Mutating a minibinder against a bacterial acylphosphatase

The target was a bacterial acylphosphatase: MKKRVHVFYSGRVQGVGFRMMAEETAHTLGVVGWVKNLRDRRVELVAEGEDGTLREFLDALHAGAMKNFIQQVEVSWSNASDTFNEFEIRYS

The starting minibinder was: MNEELKKKLEGMSVEELAEEIYKFHMERGEKSGDSKESVLEALKKGISDPKARKSYIELMARLTA

Predicted structure:
Amino acid sequence: MKKRVHVFYSGRVQGVGFRMMAEETAHTLGVVGWVKNLRDRRVELVAEGEDGTLREFLDALHAGAMKNFIQQVEVSWSNASDTFNEFEIRYS
Amino acid sequence: MNEELKKKLEGMSVEELAEEIYKFHMERGEKSGDSKESVLEALKKGISDPKARKSYIELMARLTA
């Protein structure tokens, strides 16, 4: 069963290539969804895929180049909506 | 993978690479509202980690190919 993860990142997460790294990681693993910068300086991410794939996606993103920029992560899990067919960066 | 760009980036100083990363991000709309100086300081700290440095270089070389 496909799952959804909804994530908010705090720290030095804007301006350092976070969204591009998330997009590349999602494309490599076959994860769909989106990532965007919030006005409150956080990054918001929604990803859908198989449970194990999503866990691998989060692990790779959190342990990679962004590791030292992330101060706090808020994660919520739910069932997938199956409304996405790609992973995109959103600008508004 | 743009191997010529990758090789060029691998040879840069921390200061030079941080500037290239910043320029690459600006060209792709990666804005934050922070000063350039603040972002460069963060990038220089980040790429002092060899794993992070490699990740930035490979992403740039792949997306510029």

All structures and outcomes here were computed, and none was measured in an experiment.

Candidate 1. V39T changed a binder valine in helix 3 that only grazed the target's R12 and G15. Introduced into the starting design, it produced a gain in predicted binding and became the reference. T39 hydrogen-bonded to R12, suggesting that a hydroxyl suited this polar neighbor better than a methyl did.

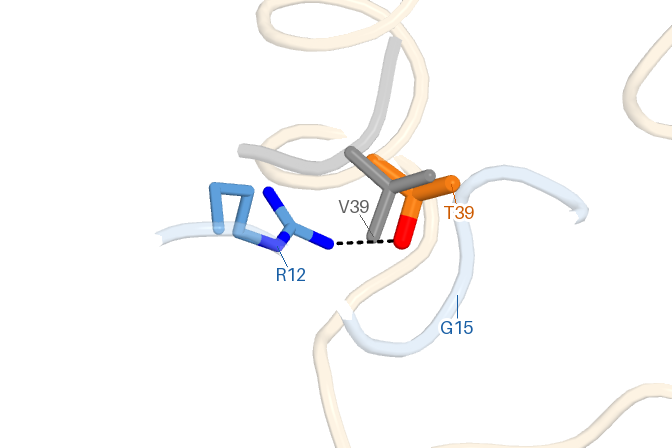
V39T beside target R12 and G15, with the old side chain gray, the new one orange and target residues blue. Each close-up shows one of several predicted models, with close polar atoms joined by dashes; the discussion ignores those that don't recur across predictions.

Candidate 2. E30V, Y56W and R62Y came together. Loop residue E30 had paired with target R19 and touched M20; in helix 4, Y56 had contacted target V16, M21, A65 and M66, and R62 had paired with target E24. The set strongly disfavored predicted binding. No reliable pose emerged, and the mutations could not be judged separately.

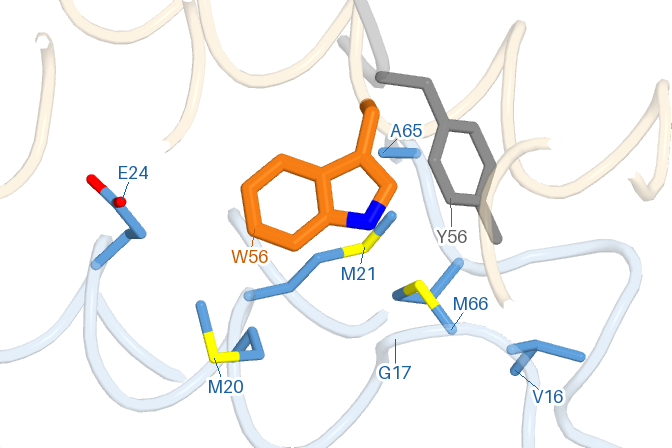
Y56W with target V16, G17, M20, M21, E24, A65 and M66.

Candidate 3. Y56L replaced the tyrosine that hydrogen-bonded to the target's V16 backbone and lay against M21, A65 and M66. The predicted call was much worse. Leucine reached target M21, M66 and F69 but could not make the hydrogen bond, which probably helped anchor helix 4.

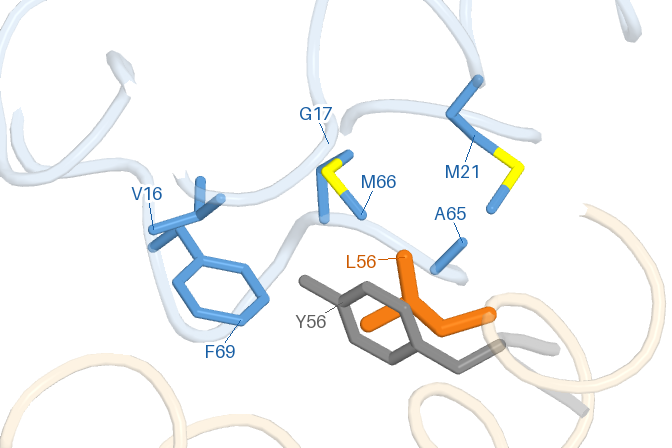
Y56L with target V16, G17, M21, A65, M66 and F69.

Candidate 4. L59M altered a helix 4 leucine resting on target M20, M21 and E24. It produced a large loss in modelled binding. M59 kept both methionine contacts but left E24, and binder H25 lost target V16. Leucine's branched shape may have fitted better than a flexible chain.

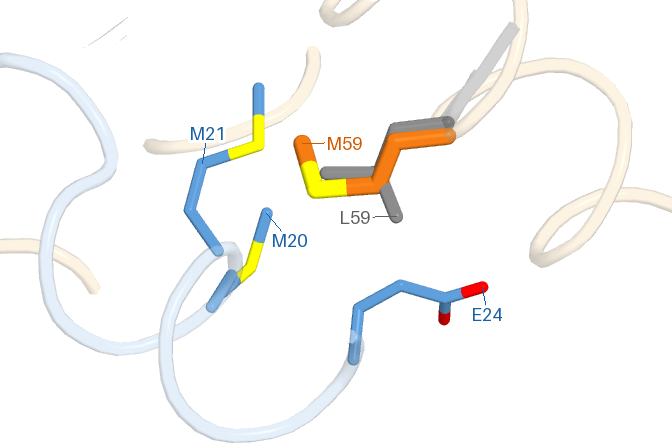
L59M with target M20, M21 and E24.

Candidate 5. E30K, T39I and A52T changed the binder residues contacting target R19 and M20, R12, and A65, respectively. Together they were predicted to disfavor binding heavily. The complex could not be placed with confidence. A lysine facing R19 and the missing T39 hydroxyl were both plausible causes.

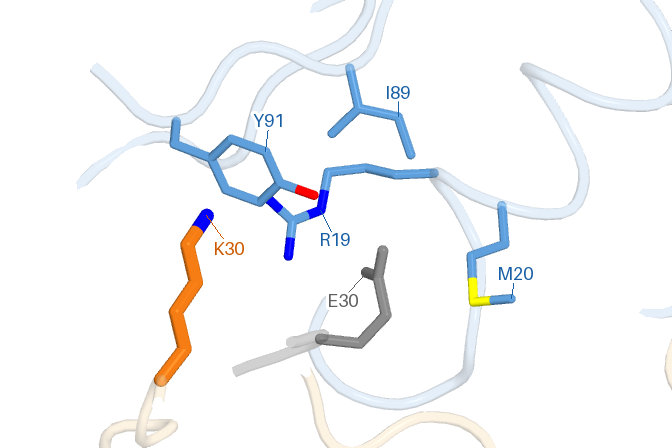
E30K, overlaid on the earlier design's pose, with target R19, M20, I89 and Y91.

Candidate 6. R62Y, now alone, removed the arginine that lay along target E24 and formed a salt bridge with it. The computed verdict was much worse. Y62 found no stable contact, which pointed to the charge pair as important. This mutation alone could have accounted for candidate 2.

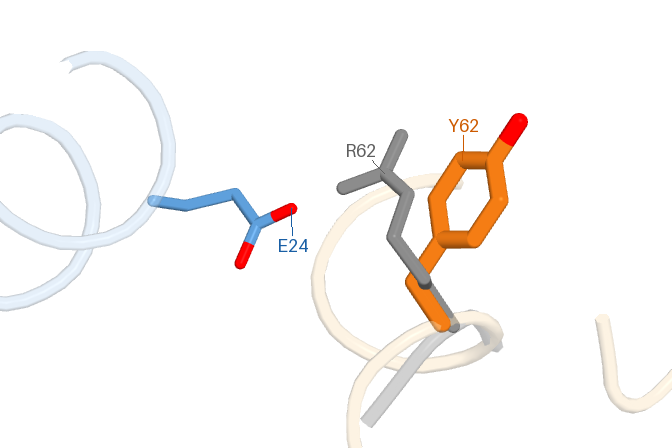
R62Y beside target E24.

Candidate 7. A42N, Y56L and L59Y changed a helix 3 alanine touching target R12 and the two helix 4 residues flanking target M21. In the reference they caused a large drop in expected binding. No trustworthy pose was found. Y56L had already been costly alone, so little could be learned about the other two.

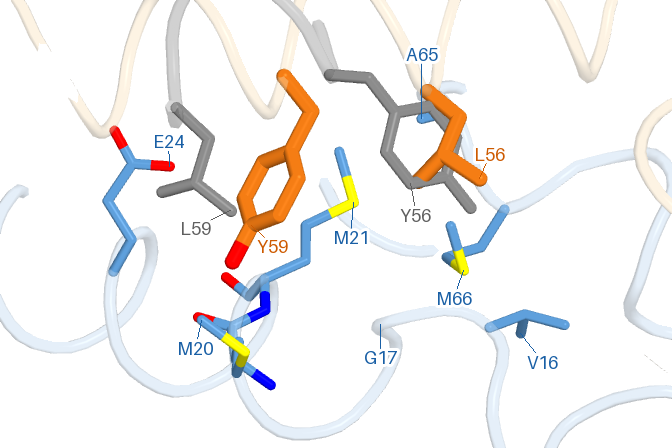
L59Y and Y56L with target V16, G17, M20, M21, E24, A65 and M66.

Candidate 8. D34E lengthened a loop aspartate that formed salt bridges with target R12 and R41. It disfavored predicted binding. E34 kept the R41 bridge but lost the one to R12, and binder S38 stopped hydrogen-bonding to R12. The charge was unchanged, so the extra methylene probably misplaced the carboxylate.

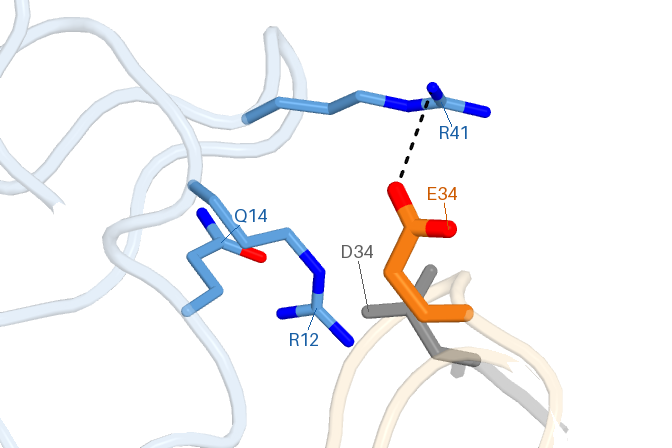
D34E with target R12, Q14 and R41.

Candidate 9. E30H, D34Y and A42G replaced the acids paired with target R19, R12 and R41, plus the alanine against R12. The predicted call was far worse. The model gave no dependable arrangement, perhaps because both acids went at once, though no mutation was isolated.

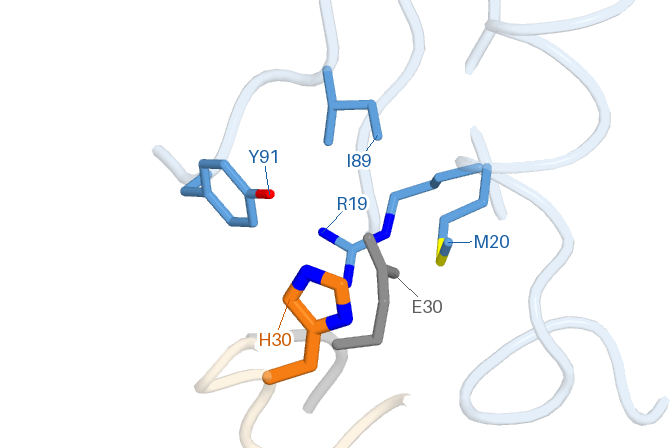
E30H, superimposed on the earlier design's pose, with target R19, M20, I89 and Y91.

Candidate 10. L59R put a charge in place of the leucine lying on target M20, M21 and E24. It produced a loss in predicted binding. R59 formed a salt bridge with E24 but left M20, and binder Y56 lost target M21. The new charge pair apparently did not repay the lost nonpolar fit.

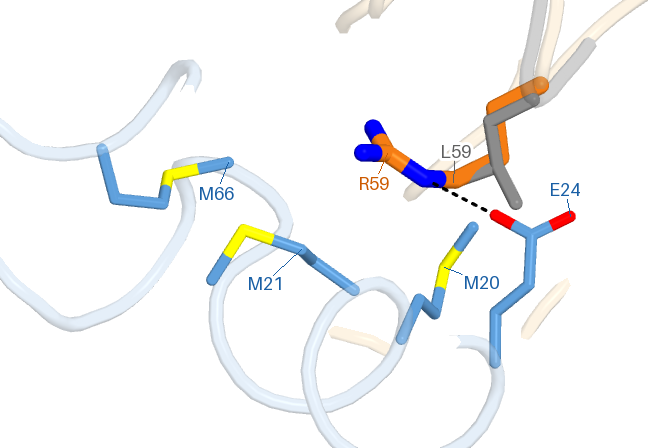
L59R with target M20, M21, E24 and M66.

Candidate 11. H25F, L43R and R62Y were combined. H25 in helix 2 had covered target V16, G17 and M20, L43 in helix 3 had touched V16, and R62 had paired with E24. The trio strongly disfavored modelled binding. The pose was uncertain, and R62Y alone could explain the loss.

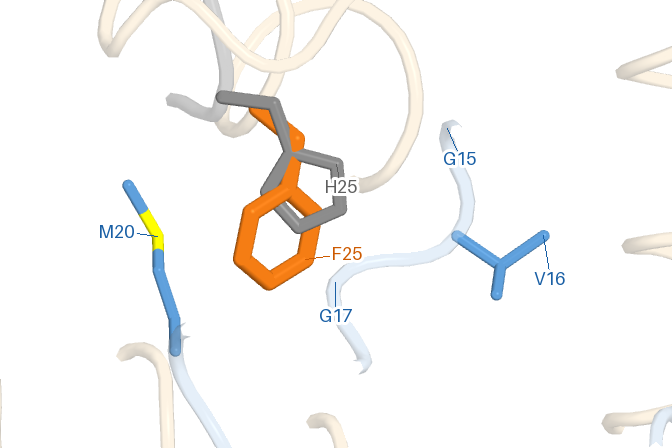
H25F with target G15, V16, G17 and M20.

Candidate 12. R62H swapped the salt-bridge partner of target E24 for a histidine. The computed call was much worse. H62 still hydrogen-bonded to E24, but this shorter, mostly neutral side chain seemed a poor substitute for arginine's reach and charge.

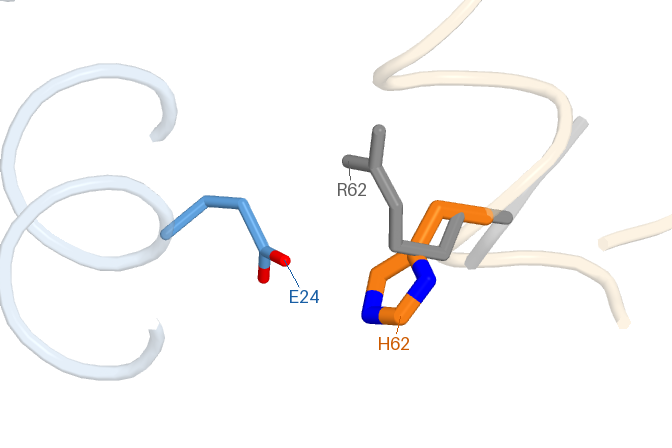
R62H beside target E24.

Candidate 13. H25L changed the histidine over target V16, G17 and M20. It produced a gain in predicted binding and became the reference. L25 kept V16 and G17, a nonpolar spot that likely suited leucine. Elsewhere, binder K45, D49 and K51 picked up target N68, K67 and G64, so a shift in pose may have contributed.

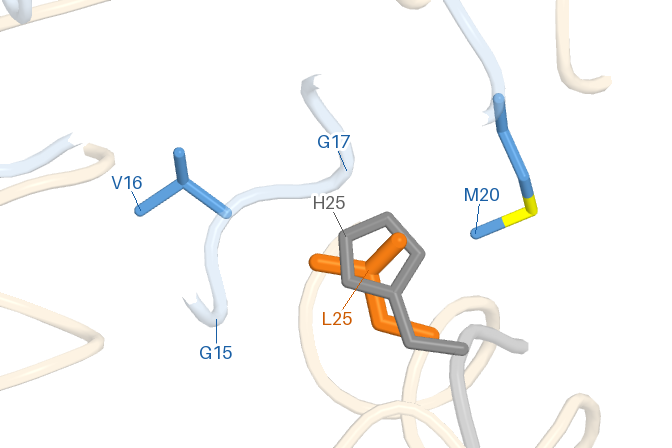
H25L with target G15, V16, G17 and M20.

Candidate 14. E30F removed a glutamate that by now hydrogen-bonded to the target's G15 and G17 backbone as well as pairing with R19. Its predicted influence on binding was about neutral, and the reference stayed. F30 lay against target R19, M20 and I89, while binder S32 lost target Q14 and R41. Nonpolar contact apparently offset the lost polar bonds.

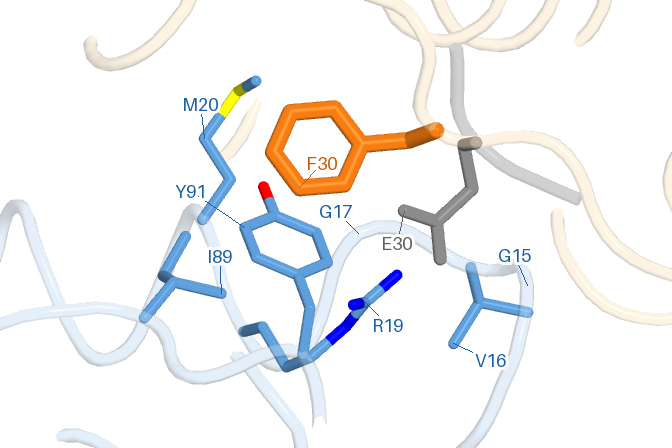
E30F with target G15, V16, G17, R19, M20, I89 and Y91.

Candidate 15. E30F returned with K31L and A52S. E30 had held target G15, G17 and R19, loop residue K31 had no stable partner, and A52 in helix 4 had touched target A65. The predicted call was better, and this became the reference. F30 sat as in candidate 14, L31 brushed target G15, and S52 added a hydrogen bond to the A65 backbone. Since E30F alone was neutral, the gain probably needed one or both companions.

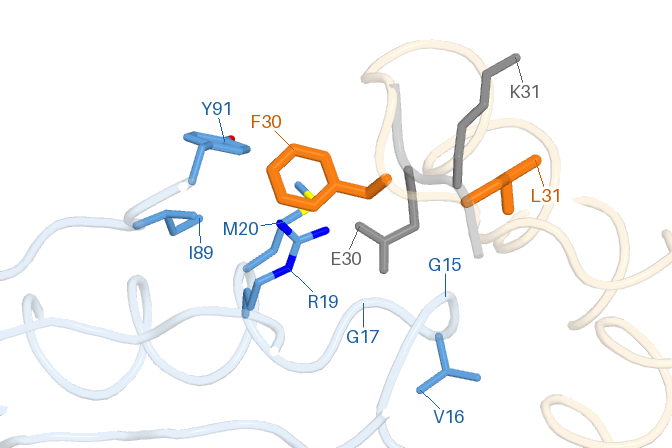
E30F and K31L with target G15, V16, G17, R19, M20, I89 and Y91.

Candidate 16. F24Y, G46V and S55K changed a helix 2 residue on target M20, a helix 3 glycine skimming N68 and F69, and a helix 4 serine on M21 and A65. They produced a large loss in expected binding. Y24 kept M20, V46 met A65 and F69, and K55 kept only M21. Binder K45 and D49 lost target N68 and K67, so the added bulk may have displaced this edge.

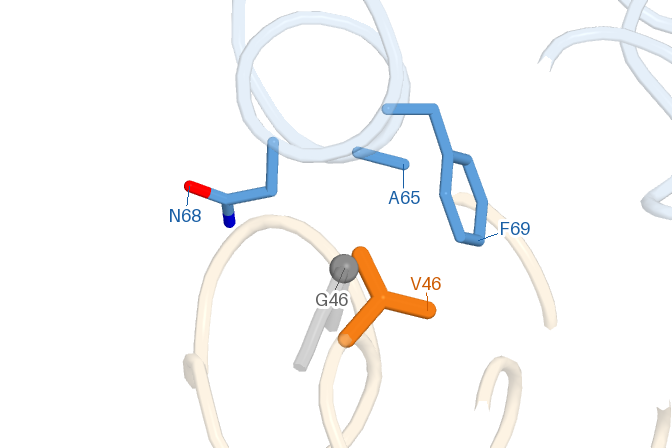
G46V with target A65, N68 and F69.

Candidate 17. F30I, D34G and L43F altered the binder residues on target R19, M20 and I89, on R12 and R41, and on V16 and F69, respectively. They strongly disfavored predicted binding. I30 retained only M20, F43 only F69, and G34 nothing steady. Losing D34's salt bridges was a likely factor, though it was not tested alone.

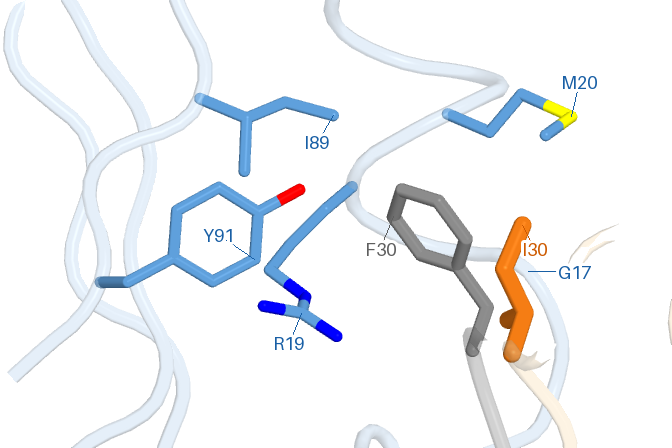
F30I with target G17, R19, M20, I89 and Y91.

Candidate 18. A42G removed the methyl resting on target R12. The computed call was no real difference, and the reference stayed. G42 only brushed target R12 and F69, suggesting that the methyl contributed little.

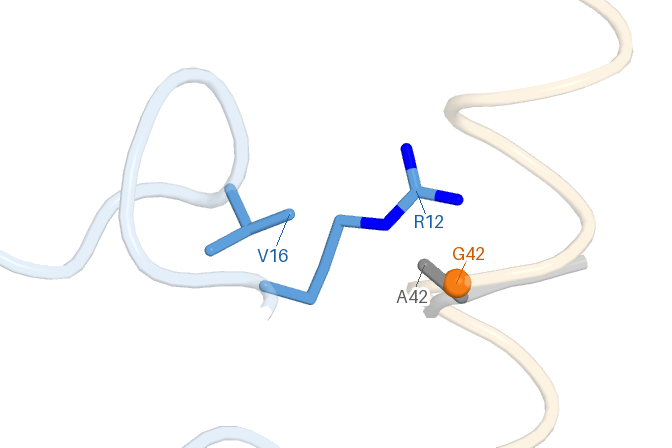
A42G with target R12 and V16.

Candidate 19. L43T shortened the leucine touching target V16 and F69. It produced essentially no net change in predicted binding and was not kept. T43 merely grazed F69, while binder Y56 regained target M66, which may have compensated.

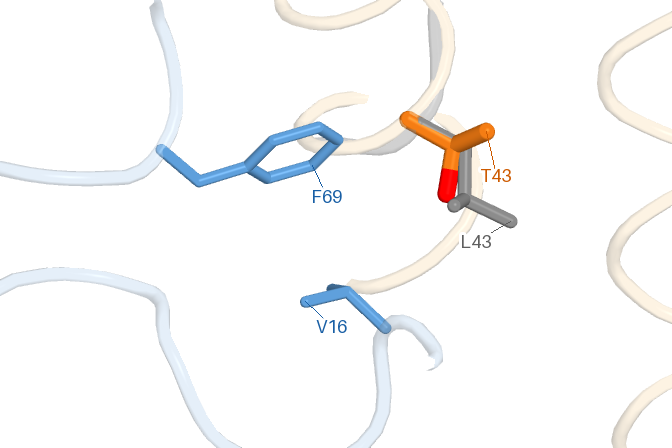
L43T with target V16 and F69.

The best design was candidate 15, carrying H25L, E30F, K31L, V39T and A52S. It had a confidently modelled interface and was predicted to bind far better than the start.

Its sequence was: MNEELKKKLEGMSVEELAEEIYKFLMERGFLSGDSKESTLEALKKGISDPKSRKSYIELMARLTA

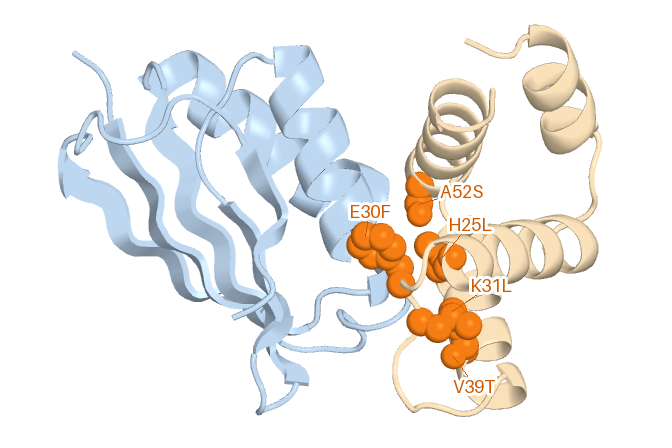
The final complex, with the target pale blue, the binder pale orange and side chains differing from the start as orange spheres.

Overall, the predictions favored a nonpolar center with well-placed polar anchors. Binder F24, L25, Y56 and L59 covered the target's V16, G17, M20 and M21, with leucine preferred at 25 and 59 and tyrosine supplying a backbone hydrogen bond at 56. Target R12 and R41 called for a short acid at binder position 34, backed by the S38 and T39 hydroxyls on R12, and target E24 called for arginine at 62. Binder K45, D49 and S52 held the target's A65 to N68 edge.

Position 30 accepted glutamate or phenylalanine, and 42 and 43 each tolerated a smaller residue. The predictions argued against lengthening D34, replacing Y56, L59 or R62 with the residues tried and, less certainly, adding bulk around binder positions 46 and 55.